The target is a bacterial biphenyl 2,3-dioxygenase, possibly just one domain of it: MERFVRVARTTDLMPGQKMRVEYDGTPVGLFNIDGEYYAISDMCTHDGGPLVEGELQDDVIICPRHGARFDVRTGQVRSLPAYRPVPTYQVKVEDGDILIAPREED

The starting binder is a nanobody, numbered sequentially rather than by an antibody scheme: QLQLVESGGGLVQAGGSLRLSCTASGSTYNMGWFRQGPGKEREFVAYILGSNGKKYYADSVKGRFTISRDNAKNTLYLQMNSLKSEDTAVYYCAASETTDTGFRVWGKGTRVTVSS

Computed backbone of the complex, before any changes:
Amino acid sequence: MERFVRVARTTDLMPGQKMRVEYDGTPVGLFNIDGEYYAISDMCTHDGGPLVEGELQDDVIICPRHGARFDVRTGQVRSLPAYRPVPTYQVKVEDGDILIAPREED
Amino acid sequence: QLQLVESGGGLVQAGGSLRLSCTASGSTYNMGWFRQGPGKEREFVAYILGSNGKKYYADSVKGRFTISRDNAKNTLYLQMNSLKSEDTAVYYCAASETTDTGFRVWGKGTRVTVSS
Repeated sequence: MERFVRVARTTDLMPGQKMRVEYDGTPVGLFNIDGEYYAISDMCTHDGGPLVEGELQDDVIICPRHGARFDVRTGQVRSLPAYRPVPTYQVKVEDGDILIAPREED
Repeated sequence: QLQLVESGGGLVQAGGSLRLSCTASGSTYNMGWFRQGPGKEREFVAYILGSNGKKYYADSVKGRFTISRDNAKNTLYLQMNSLKSEDTAVYYCAASETTDTGFRVWGKGTRVTVSS
């Protein structure tokens, strides 16, 4: 079982906002979608570059370089040119702390 | 180093109005106001999304408070009308420096006391 790591406070990230955090040095995008928190790897699976700096439209993050679209809740591809989903992280909130852990079996 | 300086706090009677200002020393993306009342955790009051300028308010202040931003002055405002004793708090300005940094820059706060 992977350990949870505190990466932010709930006051750091209001609905409609996103931020880059890290899990053991690995960059992760953290999102607040209508009061719910989601986390995906900060890596576009089309070109390997940073993803979370792209535009967030509702629950879709858009890669800034070639426009690949990903569902931030599931990591699933929503448009070309990407063909593979982005890995997701488990997220929980404890006493105003946002914690993440990798998903097993990924 | 981005710095945020709040001003405009003070003592005001219930039903009164007060305008808070927050001046930023550099570029900001998202900006907002939070507050912390006596014995309470810091809570969201209002914020403006940098991406589209949309404004959001906590239910407790909706209709009474108005957030606005003057980019020429690098200043965020909070107009507080119809003040209630429960609005007594230290009010904090918060900002993100970029689209993906979150609210990581905070001012030192300005105190608002609403007397009955």

The site centers on target residues 9 to 20, which run from a strand through a short helix and a loop into another strand, with Val52 and Glu53 on a loop alongside. The binder's framework residues Phe34 and Phe44 meet target Met14, while Asn30 in CDR1 and Tyr47 and Leu49 in the CDR2 region together cover the target from Met14 to Gln17. CDR3 reaches from target Asp12 across to Lys18, Arg20 and Glu53. All the complexes here are models, and the binding outcomes are predictions drawn from them, not measurements.

## Design 1: Thr99Ser and Thr101Lys

In CDR3, Thr99 hydrogen-bonds to target Lys18, and Thr101 only grazes target Lys18 and Met19. With both replaced, predicted affinity rises, and this becomes the current lead. Ser99 keeps the bond and adds a main-chain bond to the same lysine, while Lys101 stays peripheral. The smaller serine may let the loop settle closer, though neither replacement is tested alone.

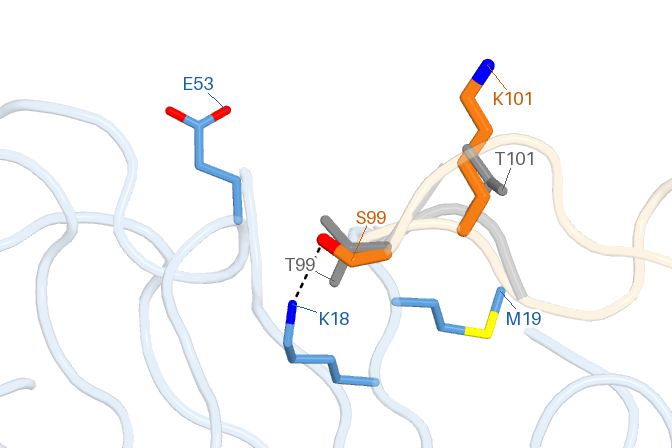
Thr99Ser and Thr101Lys, with old side chains in gray, new ones in orange, and target Lys18, Met19 and Glu53 in blue. Each close-up shows one of several predicted models, with close polar atoms joined by dashes; a bond that most other predictions lack is treated as absent in the text.

## Design 2: Leu49Ile

Leu49, which rests against target Gly16 in the current lead, becomes its isomer. The design ranks far worse. Ile49 contacts target Gln17 instead. A glycine offers only backbone to lean on, and moving the side chain's branch point inward probably spoils that close fit.

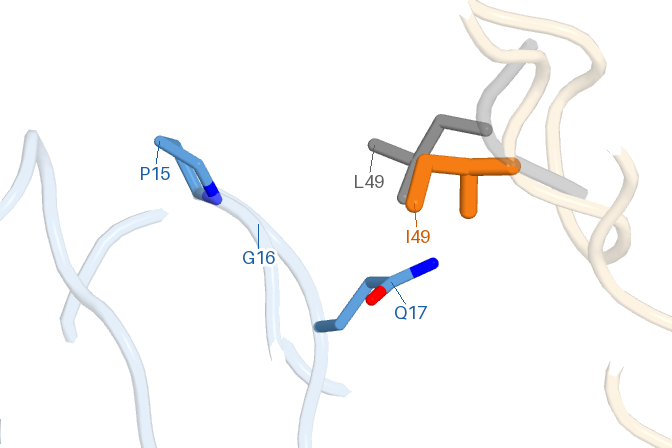
Leu49Ile beside target Pro15, Gly16 and Gln17.

## Design 3: Ser99Tyr and Asp100Ser

Ser99 bonds to target Lys18, while Asp100 pairs its backbone with that of target Arg20 and lies against target Val52 and Glu53. Predicted affinity falls steeply on replacing both. The model cannot place the binder reliably, so the new contacts are unknown, but a tyrosine may be too large for the serine's space.

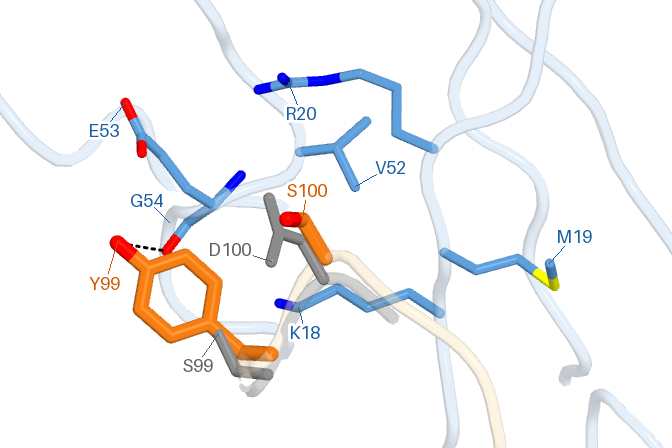
Ser99Tyr and Asp100Ser with target Lys18, Arg20, Val52 and Glu53.

## Design 4: Ser99Tyr and Phe103Val

The same replacement next to target Lys18 now comes with a change at Phe103, which lies across target Asp12, Met14 and Gln17 and shares a backbone hydrogen bond with that aspartate. This scores far below the current lead, with no dependable binding geometry. Valine would cover less surface than the ring, although either replacement could be responsible.

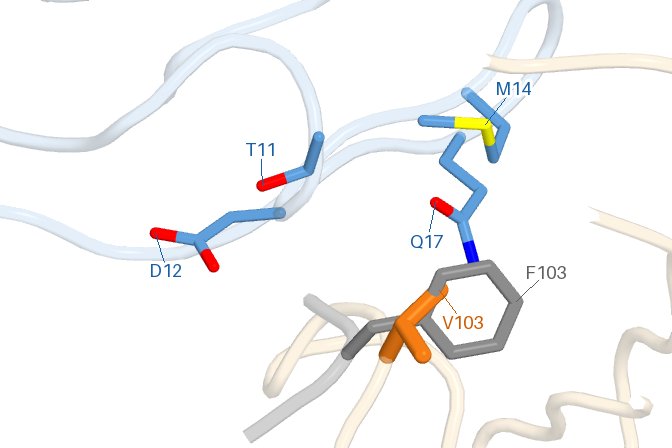
Phe103Val among target Thr11, Asp12, Met14 and Gln17.

## Design 5: Tyr47Met

Tyr47 sits against target Met14 and Pro15 and hydrogen-bonds to the proline's backbone. Methionine here is expected to reduce affinity. It touches target Met14 and Gln17, and binder Tyr56 takes over the contact with the proline. The hydrogen bond is lost, which suggests that packing alone does not make up for the tyrosine's ring and hydroxyl.

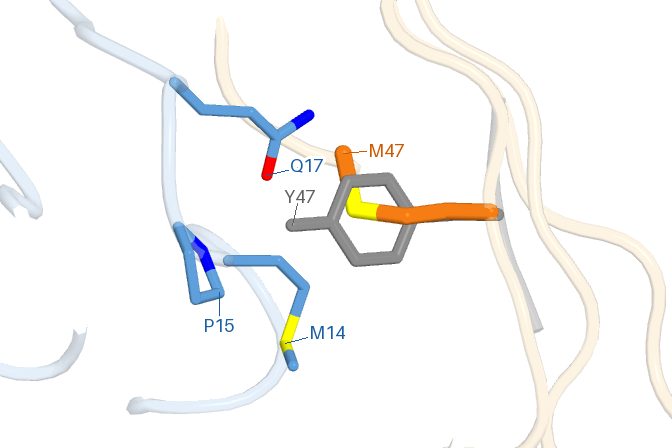
Tyr47Met next to target Met14, Pro15 and Gln17.

## Design 6: Lys101Val and Phe103Lys

Lys101 merely brushes target Lys18 and Met19, whereas Phe103 covers target Asp12, Met14 and Gln17. Predicted affinity decreases sharply, and the complex is too uncertain to interpret. A charged amine in place of a well-packed ring seems the likelier cost, but the valine may contribute.

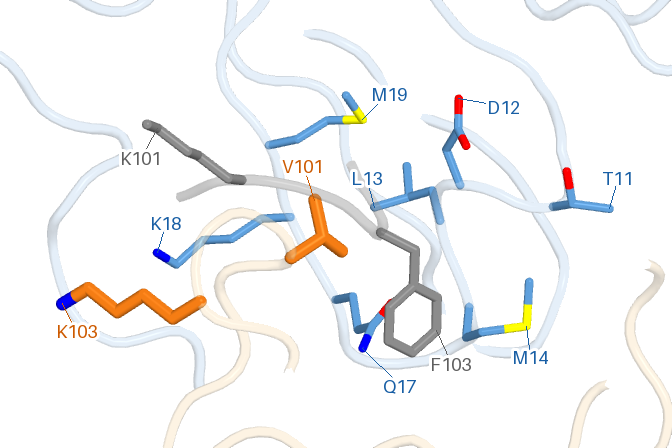
Lys101Val and Phe103Lys with target Asp12, Met14, Gln17, Lys18 and Met19.

## Design 7: Asn30Tyr and Phe103Met

Both original residues touch target Gln17, Asn30 from CDR1 and Phe103 from CDR3. The pair of replacements ranks far worse than the current lead. No clear binding mode emerges. Tyrosine might crowd the glutamine, or flexible methionine might be a poor substitute for a flat ring.

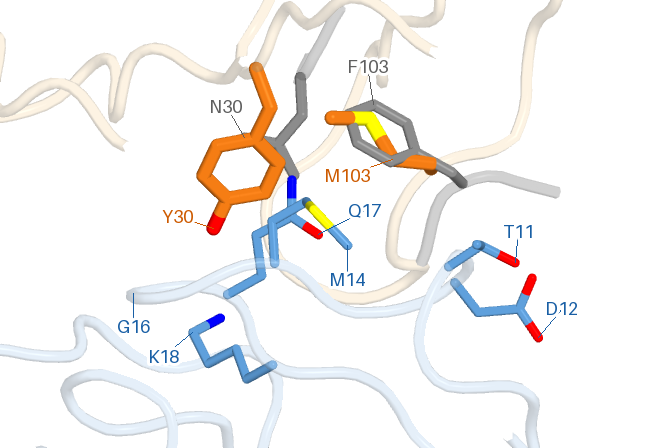
Asn30Tyr and Phe103Met around target Asp12, Met14, Gly16 and Gln17.

## Design 8: Leu49Gly and Asp100Glu

This removes the side chain that meets target Gly16 and lengthens the acid lying by target Val52 and Glu53. The result is a large fall in predicted affinity, with the binder's position unresolved. Lost leucine packing is a plausible cause, and glutamate also retains a negative charge near the target's own.

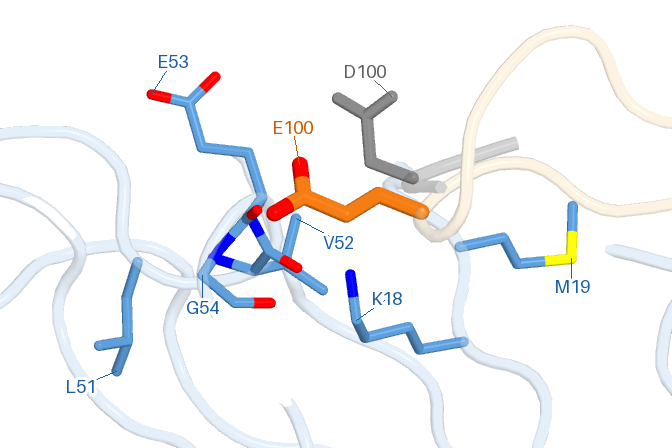
Asp100Glu laid onto the earlier design's pose, near target Lys18, Val52 and Glu53.

## Design 9: Gly102His

Gly102 in CDR3 makes only glancing contact with target Asp12, Lys18 and Met19. Histidine scores far below it. There is no trustworthy complex to inspect, but the loop may pass too close to the target to fit a ring here, or may need a backbone conformation that favors glycine.

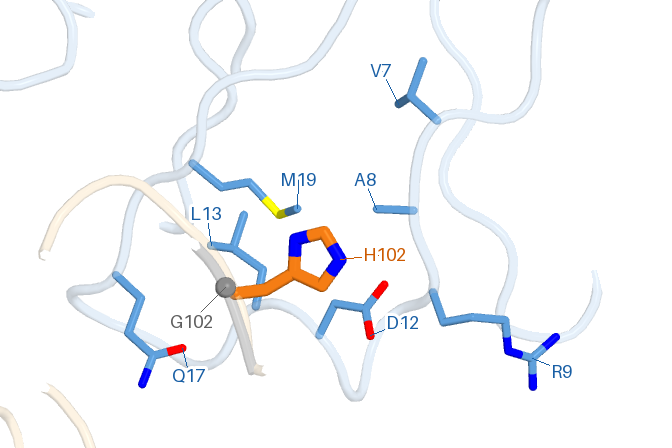
Gly102His overlaid on the earlier design's pose, with target Arg9, Asp12, Leu13 and Met19.

## Design 10: Asp100Gly and Gly102Phe

Asp100 gives up its side chain beside target Val52 and Glu53, and Gly102, near target Asp12 and Met19, gains a ring. Together they are expected to reduce affinity greatly. The docking is indeterminate. The result agrees with a lack of room at 102, though glycine at 100 could also loosen the loop.

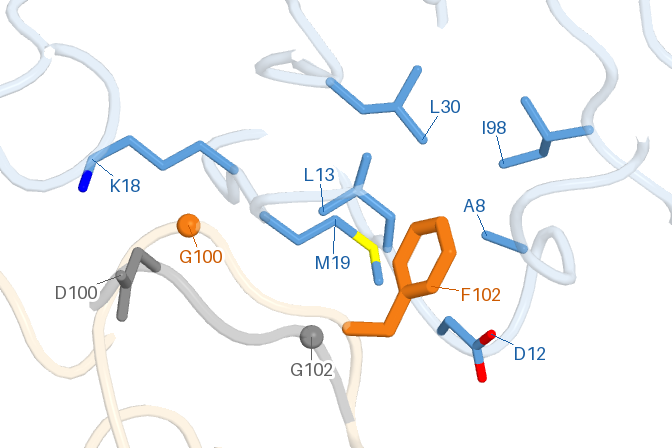
Asp100Gly and Gly102Phe on the earlier design's pose, with target Asp12, Leu13, Lys18 and Met19.

## Design 11: Ser99Tyr and Lys101Leu

Ser99 hydrogen-bonds to target Lys18, which Lys101 only skims. With tyrosine and leucine in their places, predicted affinity falls a long way, and the model finds no convincing arrangement. Every design carrying Tyr99 has fared this way, which casts suspicion on it, but each has had another replacement too.

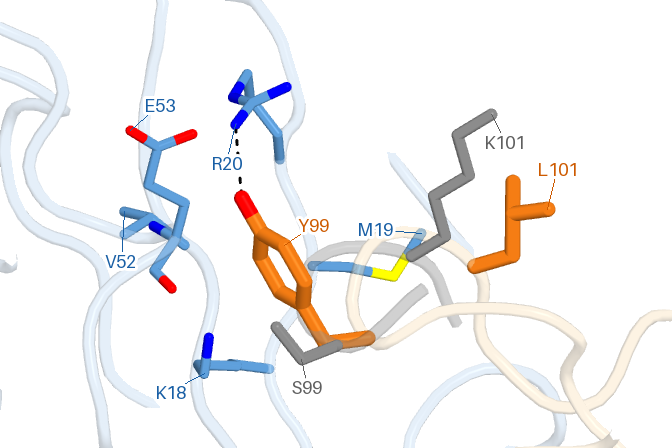
Ser99Tyr and Lys101Leu facing target Lys18, Met19, Arg20 and Glu53.

## Design 12: Lys101Trp

Here Lys101 alone changes, at its light contact with target Lys18 and Met19. The design ranks far worse and yields no reliable contacts to explain why. A bulky indole may disturb the shape of CDR3 even from a position that touches so little.

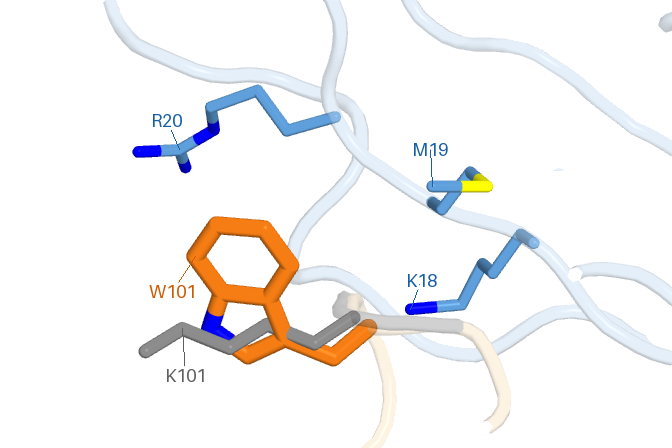
Lys101Trp alongside target Lys18, Met19 and Arg20.

## Design 13: Asn30Ala

Asn30, which leans on target Gln17, is trimmed to a methyl group. Predicted affinity decreases greatly, and the binder's placement becomes uncertain. The amide may matter for that contact or for holding CDR1 in shape, and either would fit the earlier result with tyrosine.

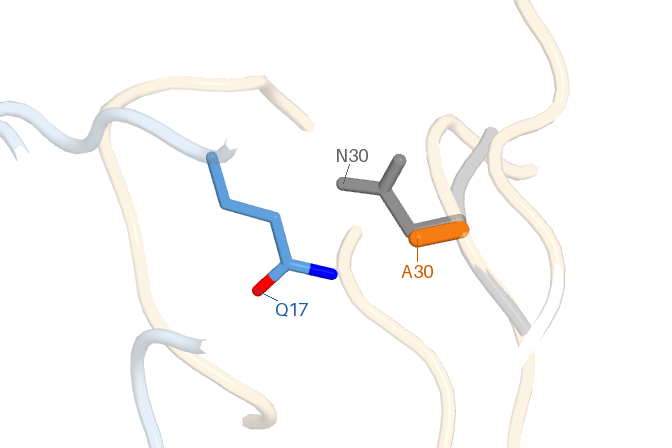
Asn30Ala superimposed on the earlier design's pose, beside target Gln17.

## Design 14: Tyr47Arg and Phe103Leu

Both aromatic residues contact target Met14, and Tyr47 also bonds to the backbone of target Pro15. Their replacement scores far below the current lead. The modeled interface is unreliable, but stripping these rings from around the methionine, while adding a charge, probably weakens the nonpolar packing.

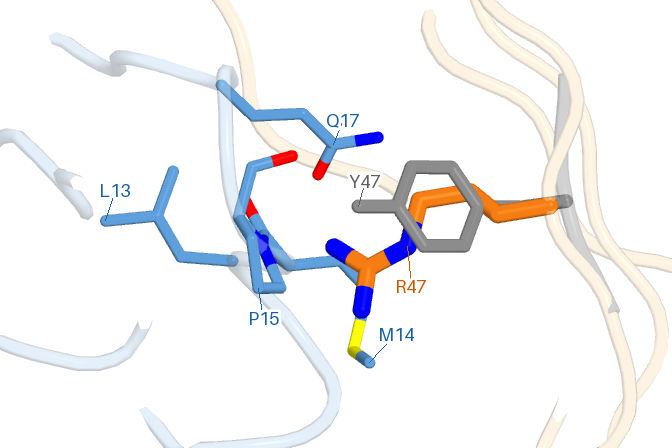
Tyr47Arg set on the earlier design's pose, with target Met14, Pro15 and Gln17.

## Design 15: Asp100Tyr

Asp100 pairs with the backbone of target Arg20 and touches target Val52 and Glu53, putting its charge close to the glutamate's. Tyrosine is expected to enhance affinity, and this design becomes the current lead. Tyr100 preserves the backbone bond and the packing, and also lies against the arginine. Relief of charge repulsion and a broader contact surface probably both help.

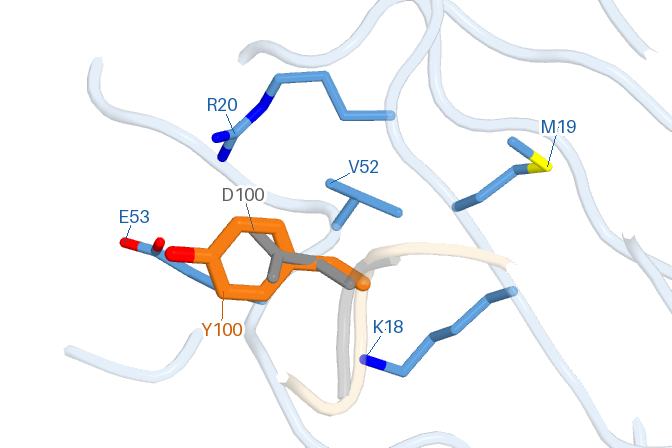
Asp100Tyr with target Arg20, Val52 and Glu53.

## Design 16: Phe103Tyr and Arg104Gln

Phe103 gains a hydroxyl amid target Asp12, Met14 and Gln17, and Arg104, which just reaches target Met19, loses its charge. Predicted affinity falls sharply. Tyr103 keeps the old contacts and even adds a hydrogen bond to target Gln17, while Gln104 has no consistent partner, so the contacts do not explain the loss. Burying the hydroxyl may cost more than its bond returns.

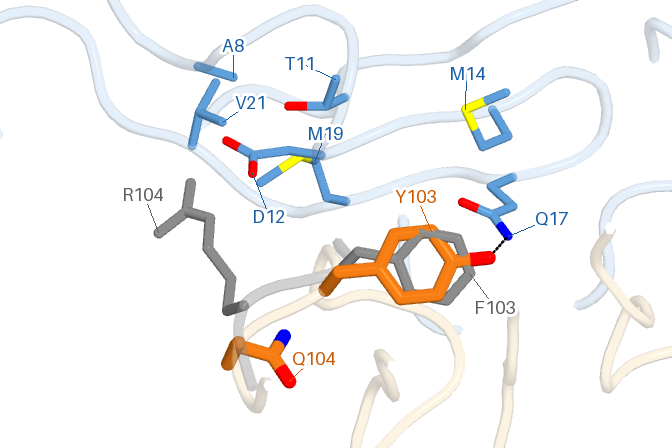
Phe103Tyr and Arg104Gln near target Asp12, Met14, Gln17 and Met19.

## Design 17: Lys101Ser and Arg104Asn

Both of these long, basic side chains graze target Met19, and Lys101 also brushes target Lys18. With smaller, neutral residues, predicted affinity increases, making this the current lead. Ser101 remains in slight contact and Asn104 makes no lasting contact, so no new interaction accounts for the gain. Less positive charge near the target's Lys18 and Arg20 is one possibility. Since Arg104 can be given up here, Tyr103 looks the likelier problem in design 16.

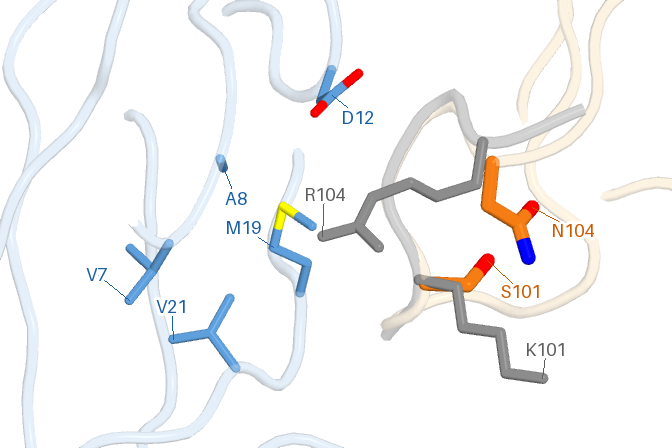
Lys101Ser and Arg104Asn with target Asp12, Met19 and Val21.

## Design 18: Tyr47Thr and Ser99Thr

Tyr47, on target Met14 and Pro15, is shortened, and Ser99, bonded to target Lys18, returns to threonine. The design ranks far worse. Thr99 keeps the serine's bonds. Thr47 still touches the methionine and bonds to target Gln17, but loses the proline. Binder Tyr56 picks up target Pro15 and binder Leu49 reaches target Gln17, apparently without compensating. As in design 5, the missing tyrosine is the probable cause.

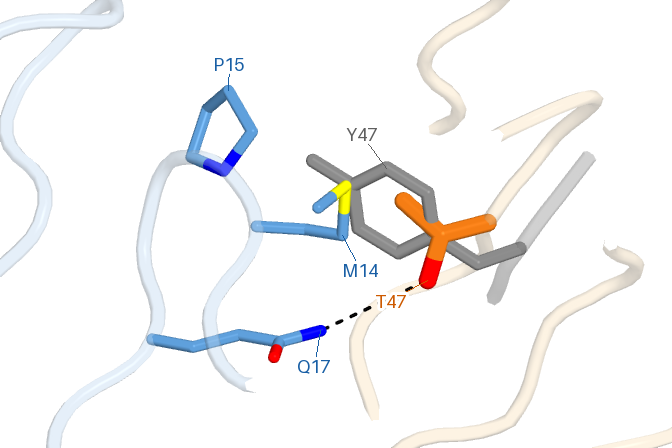
Tyr47Thr beside target Met14, Pro15 and Gln17.

## Design 19: Tyr100Asp

Tyr100, lying against target Arg20, Val52 and Glu53, reverts to aspartate. This scores below the current lead. Asp100 retains the backbone bond, touches the same residues and forms a salt bridge with the arginine, but again sits near the glutamate. The salt bridge seems not to repay that repulsion and the loss of the ring.

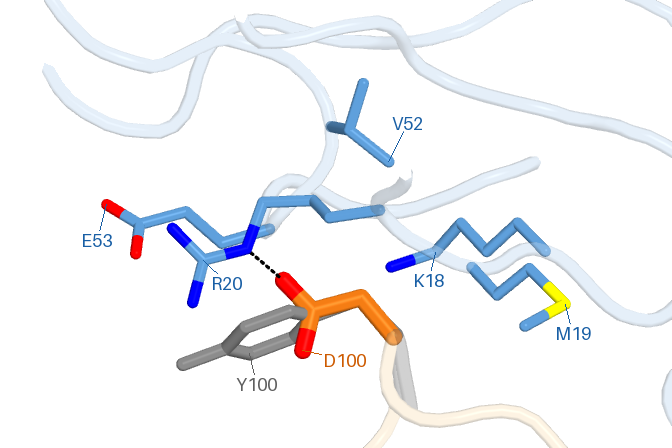
Tyr100Asp among target Arg20, Val52 and Glu53.

## The final design and what the target favors

Design 17 is the best overall: QLQLVESGGGLVQAGGSLRLSCTASGSTYNMGWFRQGPGKEREFVAYILGSNGKKYYADSVKGRFTISRDNAKNTLYLQMNSLKSEDTAVYYCAASETSYSGFNVWGKGTRVTVSS

It carries Thr99Ser, Asp100Tyr, Thr101Ser and Arg104Asn, all in CDR3. Its predicted affinity is far above that of the start, and its interface is modeled with confidence.

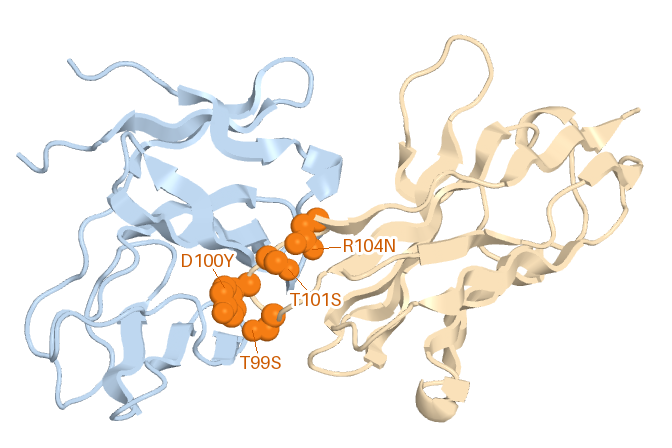
The whole final complex, with the target pale blue, the binder pale orange, and side chains that differ from the start as orange spheres.

The predictions favor a binder that surrounds target Met14 with aromatic residues: Phe34 and Phe44, which are never varied here, Tyr47, which also bonds to the backbone of target Pro15, and Phe103. Every design that alters Phe103 ranks far worse, although none alters it alone. Binder Leu49 suits target Gly16, and binder Asn30 suits target Gln17.

Along the target strand from Lys18 to Arg20, the predictions favor main-chain hydrogen bonding from CDR3, with a small hydroxyl-bearing residue at 99, tyrosine at 100 and glycine at 102. Small, neutral polar residues at 101 and 104 are favored as a pair. The models argue against an acid facing target Glu53, bulky rings at binder positions 101, 102 and probably 99, and any assumption that a swap as mild as leucine to isoleucine is harmless.